The target is a gamma-glutamylcyclotransferase AIG2-like domain-containing protein from Deferribacter.

Target sequence, possibly one domain of the protein: MYEYFFFYGTLRFGCPVSSIILKTAKYITTITLHGNLYLTEDKYPVFVPGSSGTVVGDIFEVPSNLITQLDDYEDINSQYSPYKRVKMIKNNITFWVYAANENFIKQLNKSKKIPSGDWIKFIKKHRHKLVEK

Starting nanobody, numbered sequentially along the chain: QVQLVESGGGSVQAGGSLRLSCAASGYTGSIASYAWFRQAPGKGDERVAVIIRVVDYTNYADSVKGRFTISQDNAKNTVYLQMNSLKPEDTALYYCASGPKSWDKEDYRNWGQGTQVTVSS

Modelled complex:
């Protein structure tokens, strides 16, 4: 069986490890959600849902047996993780999202906002600042 | 926040085997990948093996393919390098590295001190 996921960060189609971790998953389409992306200290994004702003992400059809590995990759059971896995709905499609947890929101650093809300656009523009030479 | 400690180095005759270990401590849930690197005297660093922690994907440098095997025991937060059919050119300081999830799968942010491997003829 399978579930839909919205990926907006390091697992987006085209990101380095996406084809490895999501090898058995299927890219469906790219959509937007309301909210903003914020860059963490470890240089990956966190989605904060909201009534405004725009975040670009990919819908994947994901085999249910991969969900435990995705939760591990996103480290959702750690007190240090910025994520929780929640269900959202858009265009009559229900999907999972790794969105900001309560601790991340309480300590939100607005200066870390990714203005475009588009991780792929951001890393293409800033890749030299994010890569150790 | 993550610390890496290597062990298992030493001297061995050509054709022999060694098994290196790299124990991770600290915030190990943040680790997306491990790698083994080596540095021979007067040479630059070479990444010899990589493992992606959550899916157990591995990749190797051509120079060690078929002879070296990277593996992990996530319950012990430890990564291993089994080195078989060792050659004198495998002589180097071997060190492990780890990185968080990243847009770049070669983004290693934690490094061990290394363990010496010496292969004599």
């Amino acid at each position: 069986m399978y579930e839909y996921f919205f990926f907006y960060g390091t697992l987006r189609f085209g990101c380095p490890v996406s084809s490895i971790i999501l090898k058995t998953a299927k890219y469906i389409t790219t959509i937007t959600l309301h909210g903003n992306l914020y860059l963490t200290e470890d240089k990956y994004p966190v989605f904060v849902p909201g009534s405004s702003g725009t975040v670009v992400g990919d819908i994947f059809e994901v085999p249910s047996n991969l969900i435990t590995q995705l939760d591990d990759y996103e480290d959702i059971n750690s007190q240090y993780s910025p994520y929780k896995r929640v269900k959202m709905i858009k265009n009559n499609i229900t999907f999972w999202v790794y969105a900001a947890n309560e601790n991340f929101i309480k300590q939100l650093n607005k200066s870390k906002k990714i203005p475009s809300g588009d991780w792929i656009k951001f890393i293409k523009k800033h890749r030299h600042k994010l890569v150790e030479k | 926040q993550v610390q890496l400690v290597e062990s298992g180095g030493g001297s061995v005759q050509a054709g022999g085997s060694l098994r290196l270990s790299c124990a991770a401590s600290g915030y190990t849930g943040s680790i997306a990948s491990y790698a083994w690197f080596r540095q021979a005297p007067g040479k630059g660093d070479e990444r010899v093996a990589v493992i992606i922690r959550v899916v157990d994907y591995t990749n190797y440098a051509d120079s060690v393919k078929g002879r070296f095997t990277i593996s992990q025991d996530n319950a012990k937060n430890t990564v291993y390098l089994q080195m078989n059919s060792l050659k004198p050119e495998d002589t180097a300081l071997y060190y492990c590295a780890s990185g968080p999830k990243s847009w770049d799968k070669e983004d290693y942010r934690n490094w061990g001190q290394g363990t010496q491997v010496t292969v004599s003829s």

All structures and changes in binding described here come from computer prediction, and none is a laboratory measurement.

Round 1 tries R109->L in the binder's CDR3, where arginine forms a salt bridge with the target's D42, rests against it and hydrogen-bonds to its backbone. Can leucine take its place?

Result: Predicted binding is reduced, and the variant cannot be placed reliably on the target. Leucine has neither a charge nor a side-chain hydrogen-bond donor, so it probably leaves D42 without a polar partner. The starting design remains the running best.

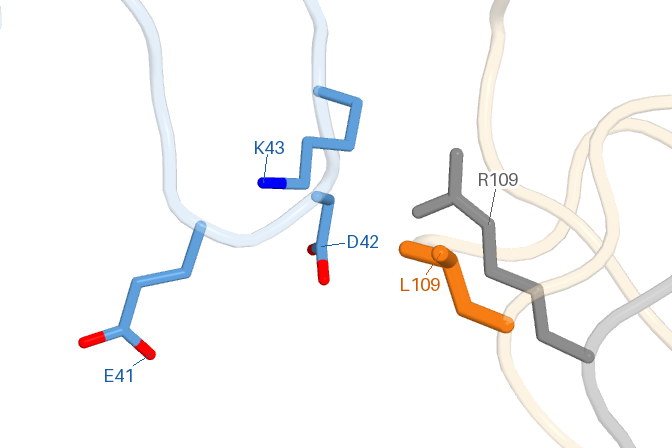
R109->L near the target's E41, D42 and K43, with the old side chain gray, the new one orange and target residues blue. Only one of the repeated predictions is pictured each time, with dashes for its possible hydrogen bonds; the text goes by what most predictions agree on, which may be fewer bonds.

Round 2 makes S30->G + W103->P. The serine in CDR1 only grazes the target's D75, while the tryptophan in CDR3 lies against its I123, R127, L130 and V131. What follows when both become smaller?

Result: The predicted effect is strongly negative, with no dependable pose. Losing the broad tryptophan ring is a plausible cause, and both glycine and proline can alter a loop's shape, but the two edits cannot be judged separately.

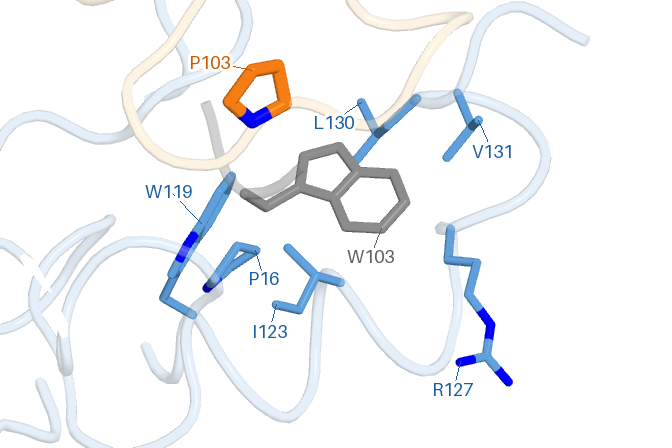
W103->P overlaid on the earlier pose, among the target's W119, I123, R127, L130 and V131.

Round 3 reverses a charge in CDR3 with D107->K. The aspartate makes only glancing contact with the target's L130. Does the charge of such a residue matter?

Result: Predicted binding is greatly reduced, and the model finds no convincing placement. So faint a contact does not explain this. A long, positive side chain may be unwelcome near the target's K43, or may disturb the loop.

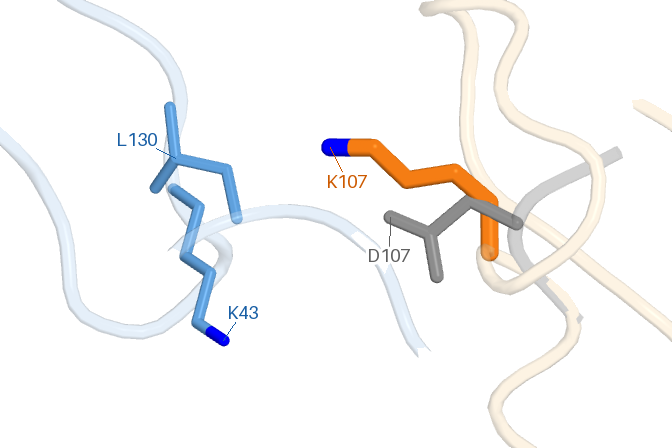
D107->K overlaid on the earlier pose, with the target's K43 and L130.

In round 4, D56->N removes a negative charge from a CDR2 residue that has no consistent contact with the target. Will the interface notice?

Result: Predicted binding is improved, and the edit joins the running best. N56 stays clear of the target too, but the binder's I52 now meets the target's I20. The benefit seems indirect, perhaps because a neutral side chain of the same size lets CDR2 settle differently.

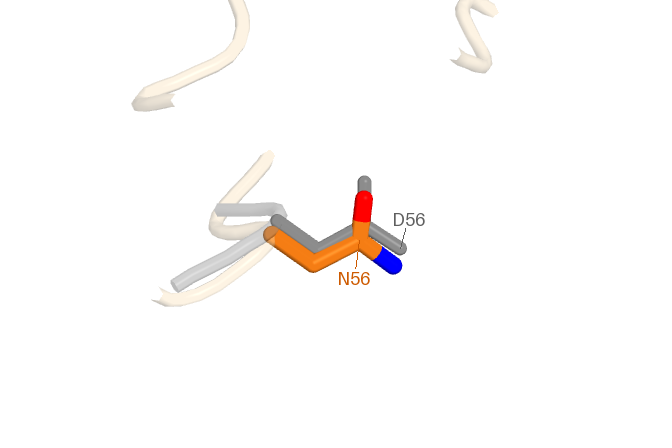
D56->N, with no target residue near enough to draw.

Round 5 combines Y27->A + K105->R. The CDR1 tyrosine hydrogen-bonds to the target's D75 and leans on D75 and Y80, whereas the CDR3 lysine has no stable contact in the running best. How does this pair fare?

Result: The predicted effect is large and negative, and the pose becomes uncertain. Alanine offers neither the ring nor the hydroxyl, which makes it the likelier culprit, although arginine may contribute.

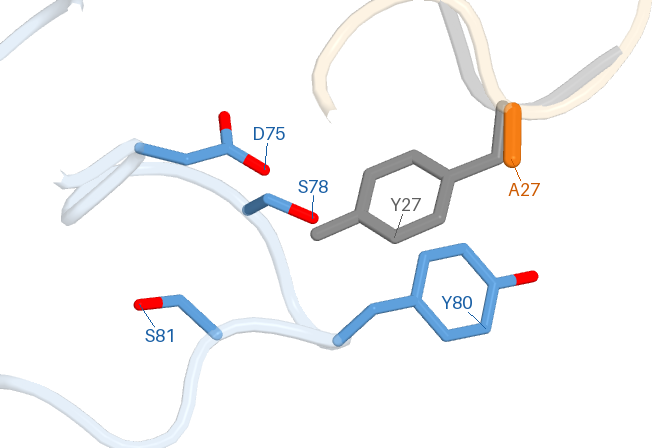
Y27->A overlaid on the earlier pose, facing the target's D75, S78, Y80 and S81.

Round 6 tests G29->K in CDR1, where the glycine just brushes the target's D75. What does a positive side chain do beside that acid?

Result: Predicted binding is sharply reduced, with no trustworthy pose. Opposite charges help only when the geometry lets them meet. The loop may need glycine's backbone freedom, or there may be no room for lysine.

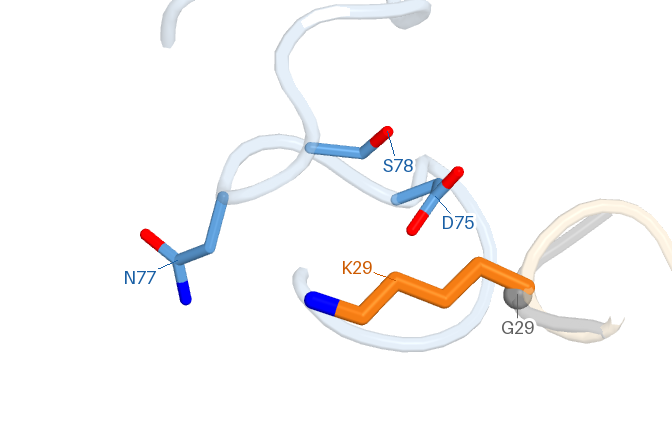
G29->K overlaid on the earlier pose, near the target's D75, N77 and S78.

Round 7 makes K105->L. This CDR3 lysine touched the target's P16 in the starting design but has no lasting contact now. How does a nonpolar residue do here?

Result: The predicted effect is positive, so L105 is carried forward with N56. Leucine nestles against the target's P16, V17 and I20, a hydrophobic patch that probably suits it better than a charged amine. Elsewhere the binder's W103 gains contact with the target's R127, while the binder's R109 loses its salt bridge to D42.

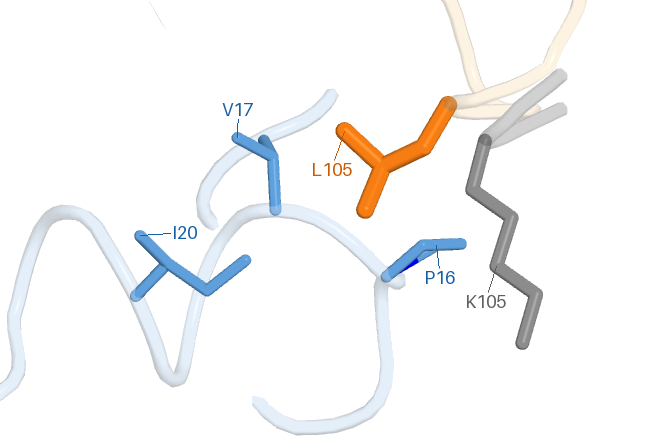
K105->L beside the target's P16, V17 and I20.

Round 8 lengthens a CDR2 side chain with V55->M. The valine sits against the target's I21. What does extra reach do at this spot?

Result: Predicted binding is greatly reduced. Methionine keeps I21 and reaches the target's Q69, and the binder's Y27 and W103 pick up contacts with the target's S81 backbone and G14, respectively. However, the binder's I52 loses I21. The longer chain may upset the close fit of CDR2, so added contacts need not mean a better design.

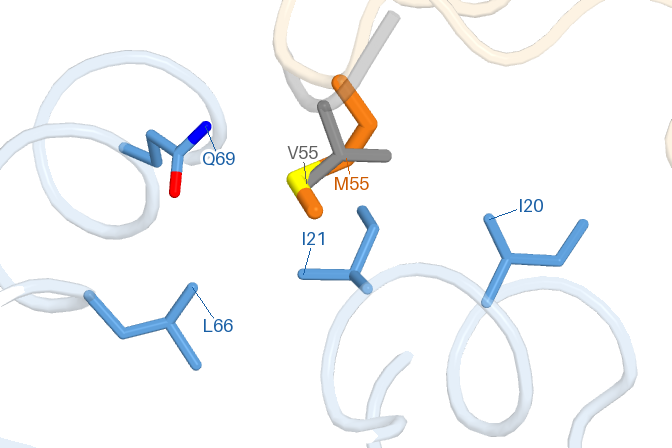
V55->M among the target's I20, I21, L66 and Q69.

Round 9 tries W103->K on the CDR3 tryptophan, which now rests on the target's I123 and R127. Can a flexible chain do the work of a ring?

Result: The predicted effect is negative. Lysine still touches both residues, adds the target's L130 and hydrogen-bonds to the backbone of R127. Even so, a thin chain probably covers this surface less well than tryptophan, and it brings a positive charge close to an arginine.

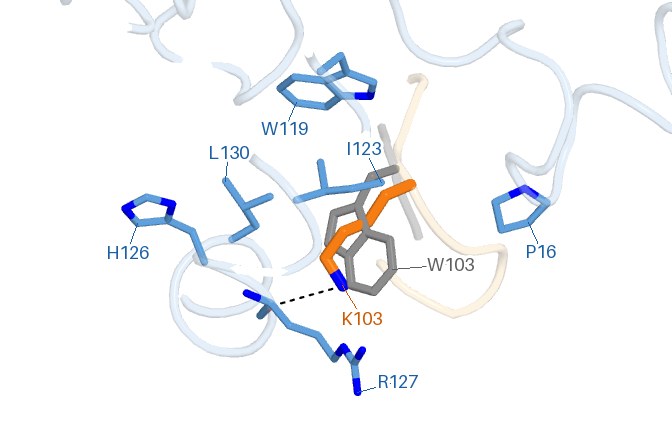
W103->K with the target's P16, W119, I123, H126, R127 and L130.

Round 10 adds one methyl group with S30->T, at the CDR1 serine that skims the target's D75. Does so small an edit register?

Result: It does, and predicted binding is reduced. Threonine touches D75 just as faintly, and the binder's K101 gains contact with the target's Y83. These contacts do not account for the loss, though a branched side chain might strain the loop.

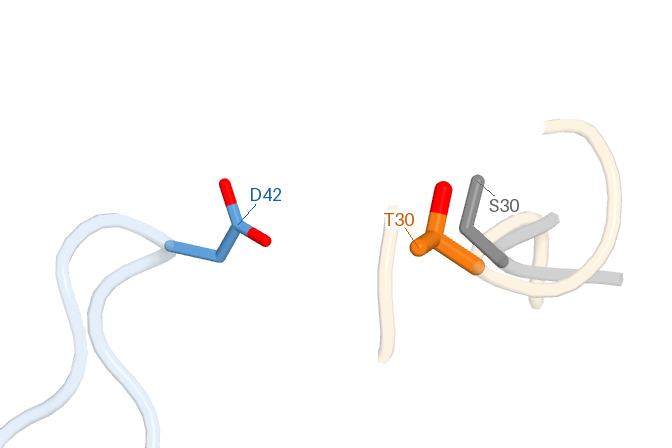
S30->T, shown with the target's D42.

Round 11 pairs G29->S + Y57->L. The CDR1 glycine lies at the fringe of the target's D75, and the CDR2 tyrosine presses on its I20. What do a small polar residue and an aliphatic one make of these places?

Result: Predicted binding is heavily reduced, and no reliable pose emerges. Serine may restrict CDR1, leucine may cover I20 less well than a ring, or both may be at work.

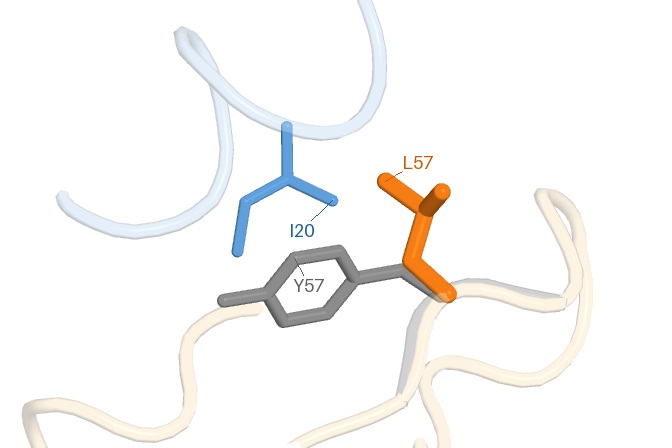
Y57->L overlaid on the earlier pose, next to the target's I20.

Round 12 edits that CDR2 tyrosine alone, with Y57->A. Its one steady partner is the target's I20. How much rests on that contact?

Result: The predicted effect is strongly negative. Alanine hardly reaches I20, and the binder shifts. Its V55, Y95 and S102 find the target's Y73, K133 and T10, respectively, but its Y27 loses both D75 and Y80. The ring at 57 appears to help orient the whole nanobody.

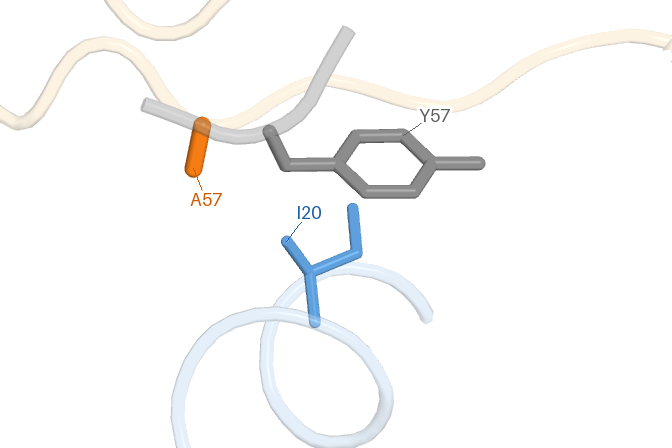
Y57->A beside the target's I20.

Round 13 introduces V54->P in CDR2. The valine fits against the target's I21, D72 and Y73, and its backbone hydrogen-bonds to the target's Q69. How does proline, similar in size, compare?

Result: Predicted binding is greatly reduced, and the placement is unreliable. Proline lacks a backbone NH and constrains the chain, so it may break the bond to Q69 and bend the loop away from this closely fitted site.

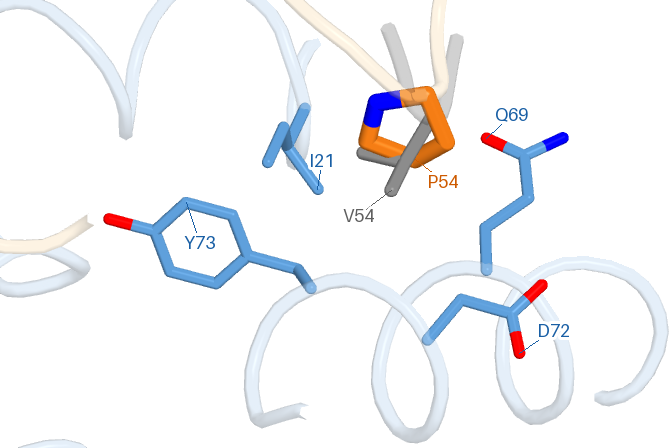
V54->P among the target's I21, Q69, D72 and Y73.

Round 14 makes K101->Y in CDR3. The lysine runs along the target's Y44, Y73 and E74, forming a salt bridge with E74. How does another tyrosine fit among these residues?

Result: The predicted effect is large and negative, with no credible pose. The site probably favors a slender chain that slips past the rings and brings a positive tip toward the acid. Tyrosine is wider and uncharged.

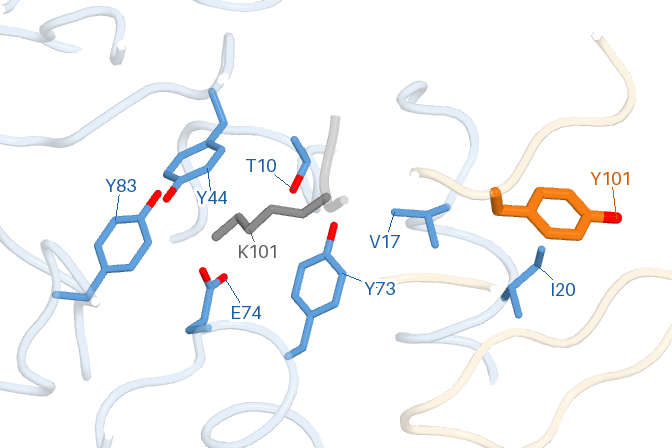
K101->Y overlaid on the earlier pose, with the target's Y44, Y73, E74 and Y83.

Round 15 tries V55->L, at the CDR2 valine touching the target's I21. What difference does one more carbon make?

Result: Predicted binding is steeply reduced, and the model cannot settle on a pose. Methionine and leucine both preserve the nonpolar character and both fare poorly, which suggests that valine's compact shape is what matters.

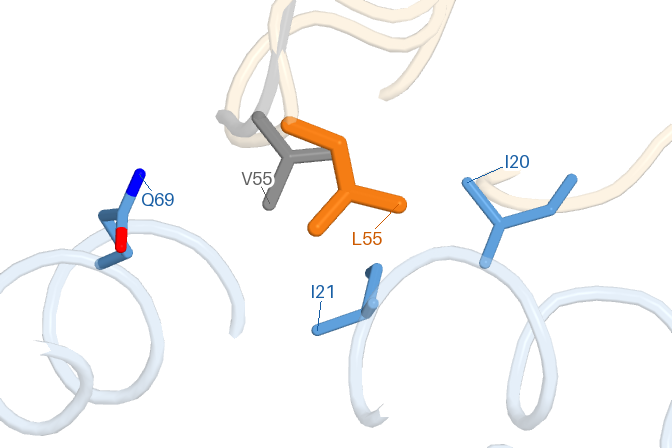
V55->L overlaid on the earlier pose, near the target's I20, I21 and Q69.

Round 16 keeps a positive charge with R109->K. In the running best, this CDR3 arginine hydrogen-bonds to the backbone of the target's D42. Are the two basic residues interchangeable?

Result: The predicted effect is negative. Lysine merely grazes the target's E41, D42 and K43, and the binder's I52 loses the target's I21. Together with the leucine variant, this suggests that a well-placed hydrogen bond to D42 counts for more than charge alone.

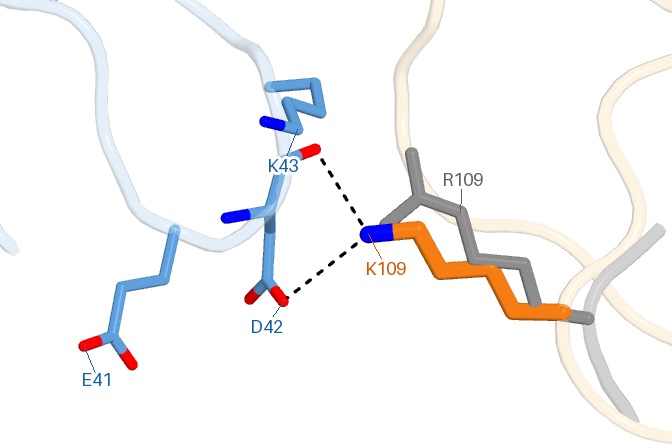
R109->K near the target's E41, D42 and K43.

Round 17 tests D107->S in CDR3, where the aspartate now has no regular contact with the target. What does a small, neutral residue do here?

Result: Predicted binding is improved, and S107 joins N56 and L105 in the running best. Serine makes no steady contact either, but the binder's P100 now meets the target's D42 and the binder's R109 regains its salt bridge there, while its V54 loses the target's I21. Removing the acid may free R109 to face D42, without the bulk and positive charge that lysine brought.

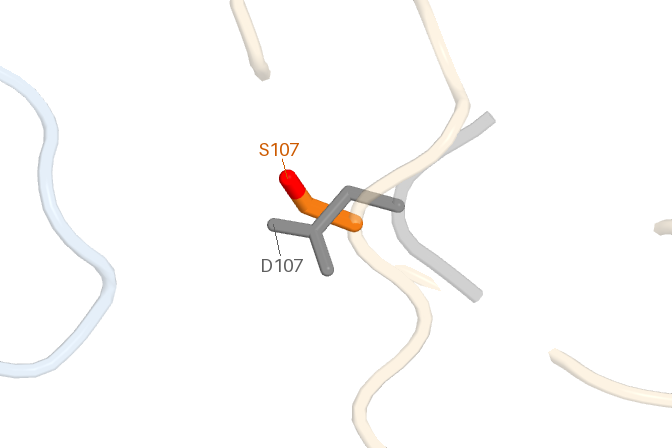
D107->S, with no target residue within drawing range.

Round 18 combines I52->V + R109->N. The CDR2 isoleucine lies on the target's I20 and I21, and the CDR3 arginine has its salt bridge with the target's D42. What happens when both are shortened?

Result: The predicted effect is positive, and both edits are kept. V52 retains I20 and I21, and N109 hydrogen-bonds to D42. The binder's V54 recovers I21, its Y95 reaches the target's K133 and its W103 meets the target's W119, while its K101 loses a hydrogen bond to the target's Y83. Shorter side chains may allow a closer fit, but neither edit can be credited alone.

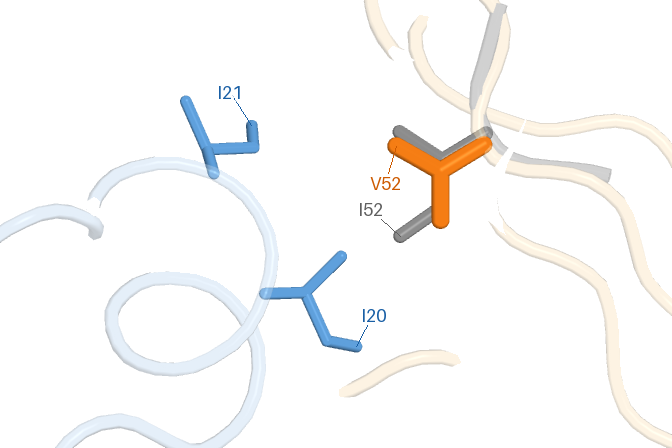
I52->V against the target's I20 and I21.

The best design overall carries I52->V + D56->N + K105->L + D107->S + R109->N. Its predicted binding is greatly improved over the start, and its interface is modelled with confidence.

Final sequence: QVQLVESGGGSVQAGGSLRLSCAASGYTGSIASYAWFRQAPGKGDERVAVIVRVVNYTNYADSVKGRFTISQDNAKNTVYLQMNSLKPEDTALYYCASGPKSWDLESYNNWGQGTQVTVSS

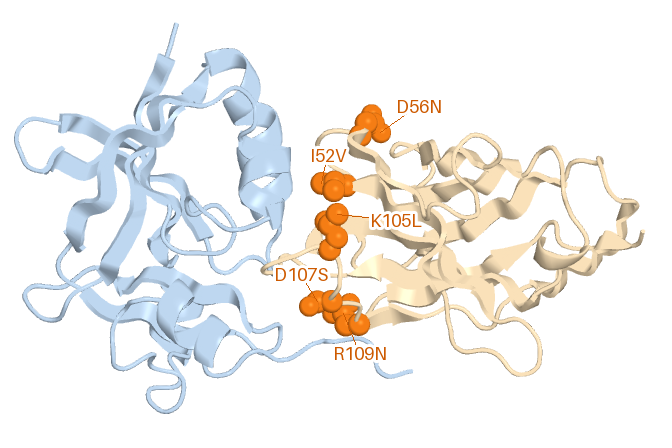
The whole final complex, with the target pale blue, the binder pale orange and the side chains that differ from the start as orange spheres.

What, then, does this target want from a binder? The predictions favor close nonpolar cover of its P16, V17, I20 and I21, supplied by compact valines at binder positions 52, 54 and 55, an aromatic ring at 57 and leucine at 105. They also favor tryptophan at 103, which in the final model spreads across the target's C15, P16, W119, I120, I123, K124 and R127.

The target's acidic residues take polar partners: the binder's Y27 at D75, R53 at D72 and a hydrogen-bonding side chain at 109 for D42. A slender lysine is preferred at binder position 101, beside the target's Y44 and Y73. In the final model the binder's D104 and E106 also form salt bridges with the target's R127 and K129, and its S107, Y108 and framework residues Y95 and W111 line the target's tail from L130 to K133. Small, neutral polar residues are favored at binder positions 56 and 107.

The predictions argue against enlarging the binder's G29, S30 or V55, removing the rings at 57 or 103 and probably 27, and placing proline at 54, tyrosine at 101, lysine at 107, or leucine or lysine at 109.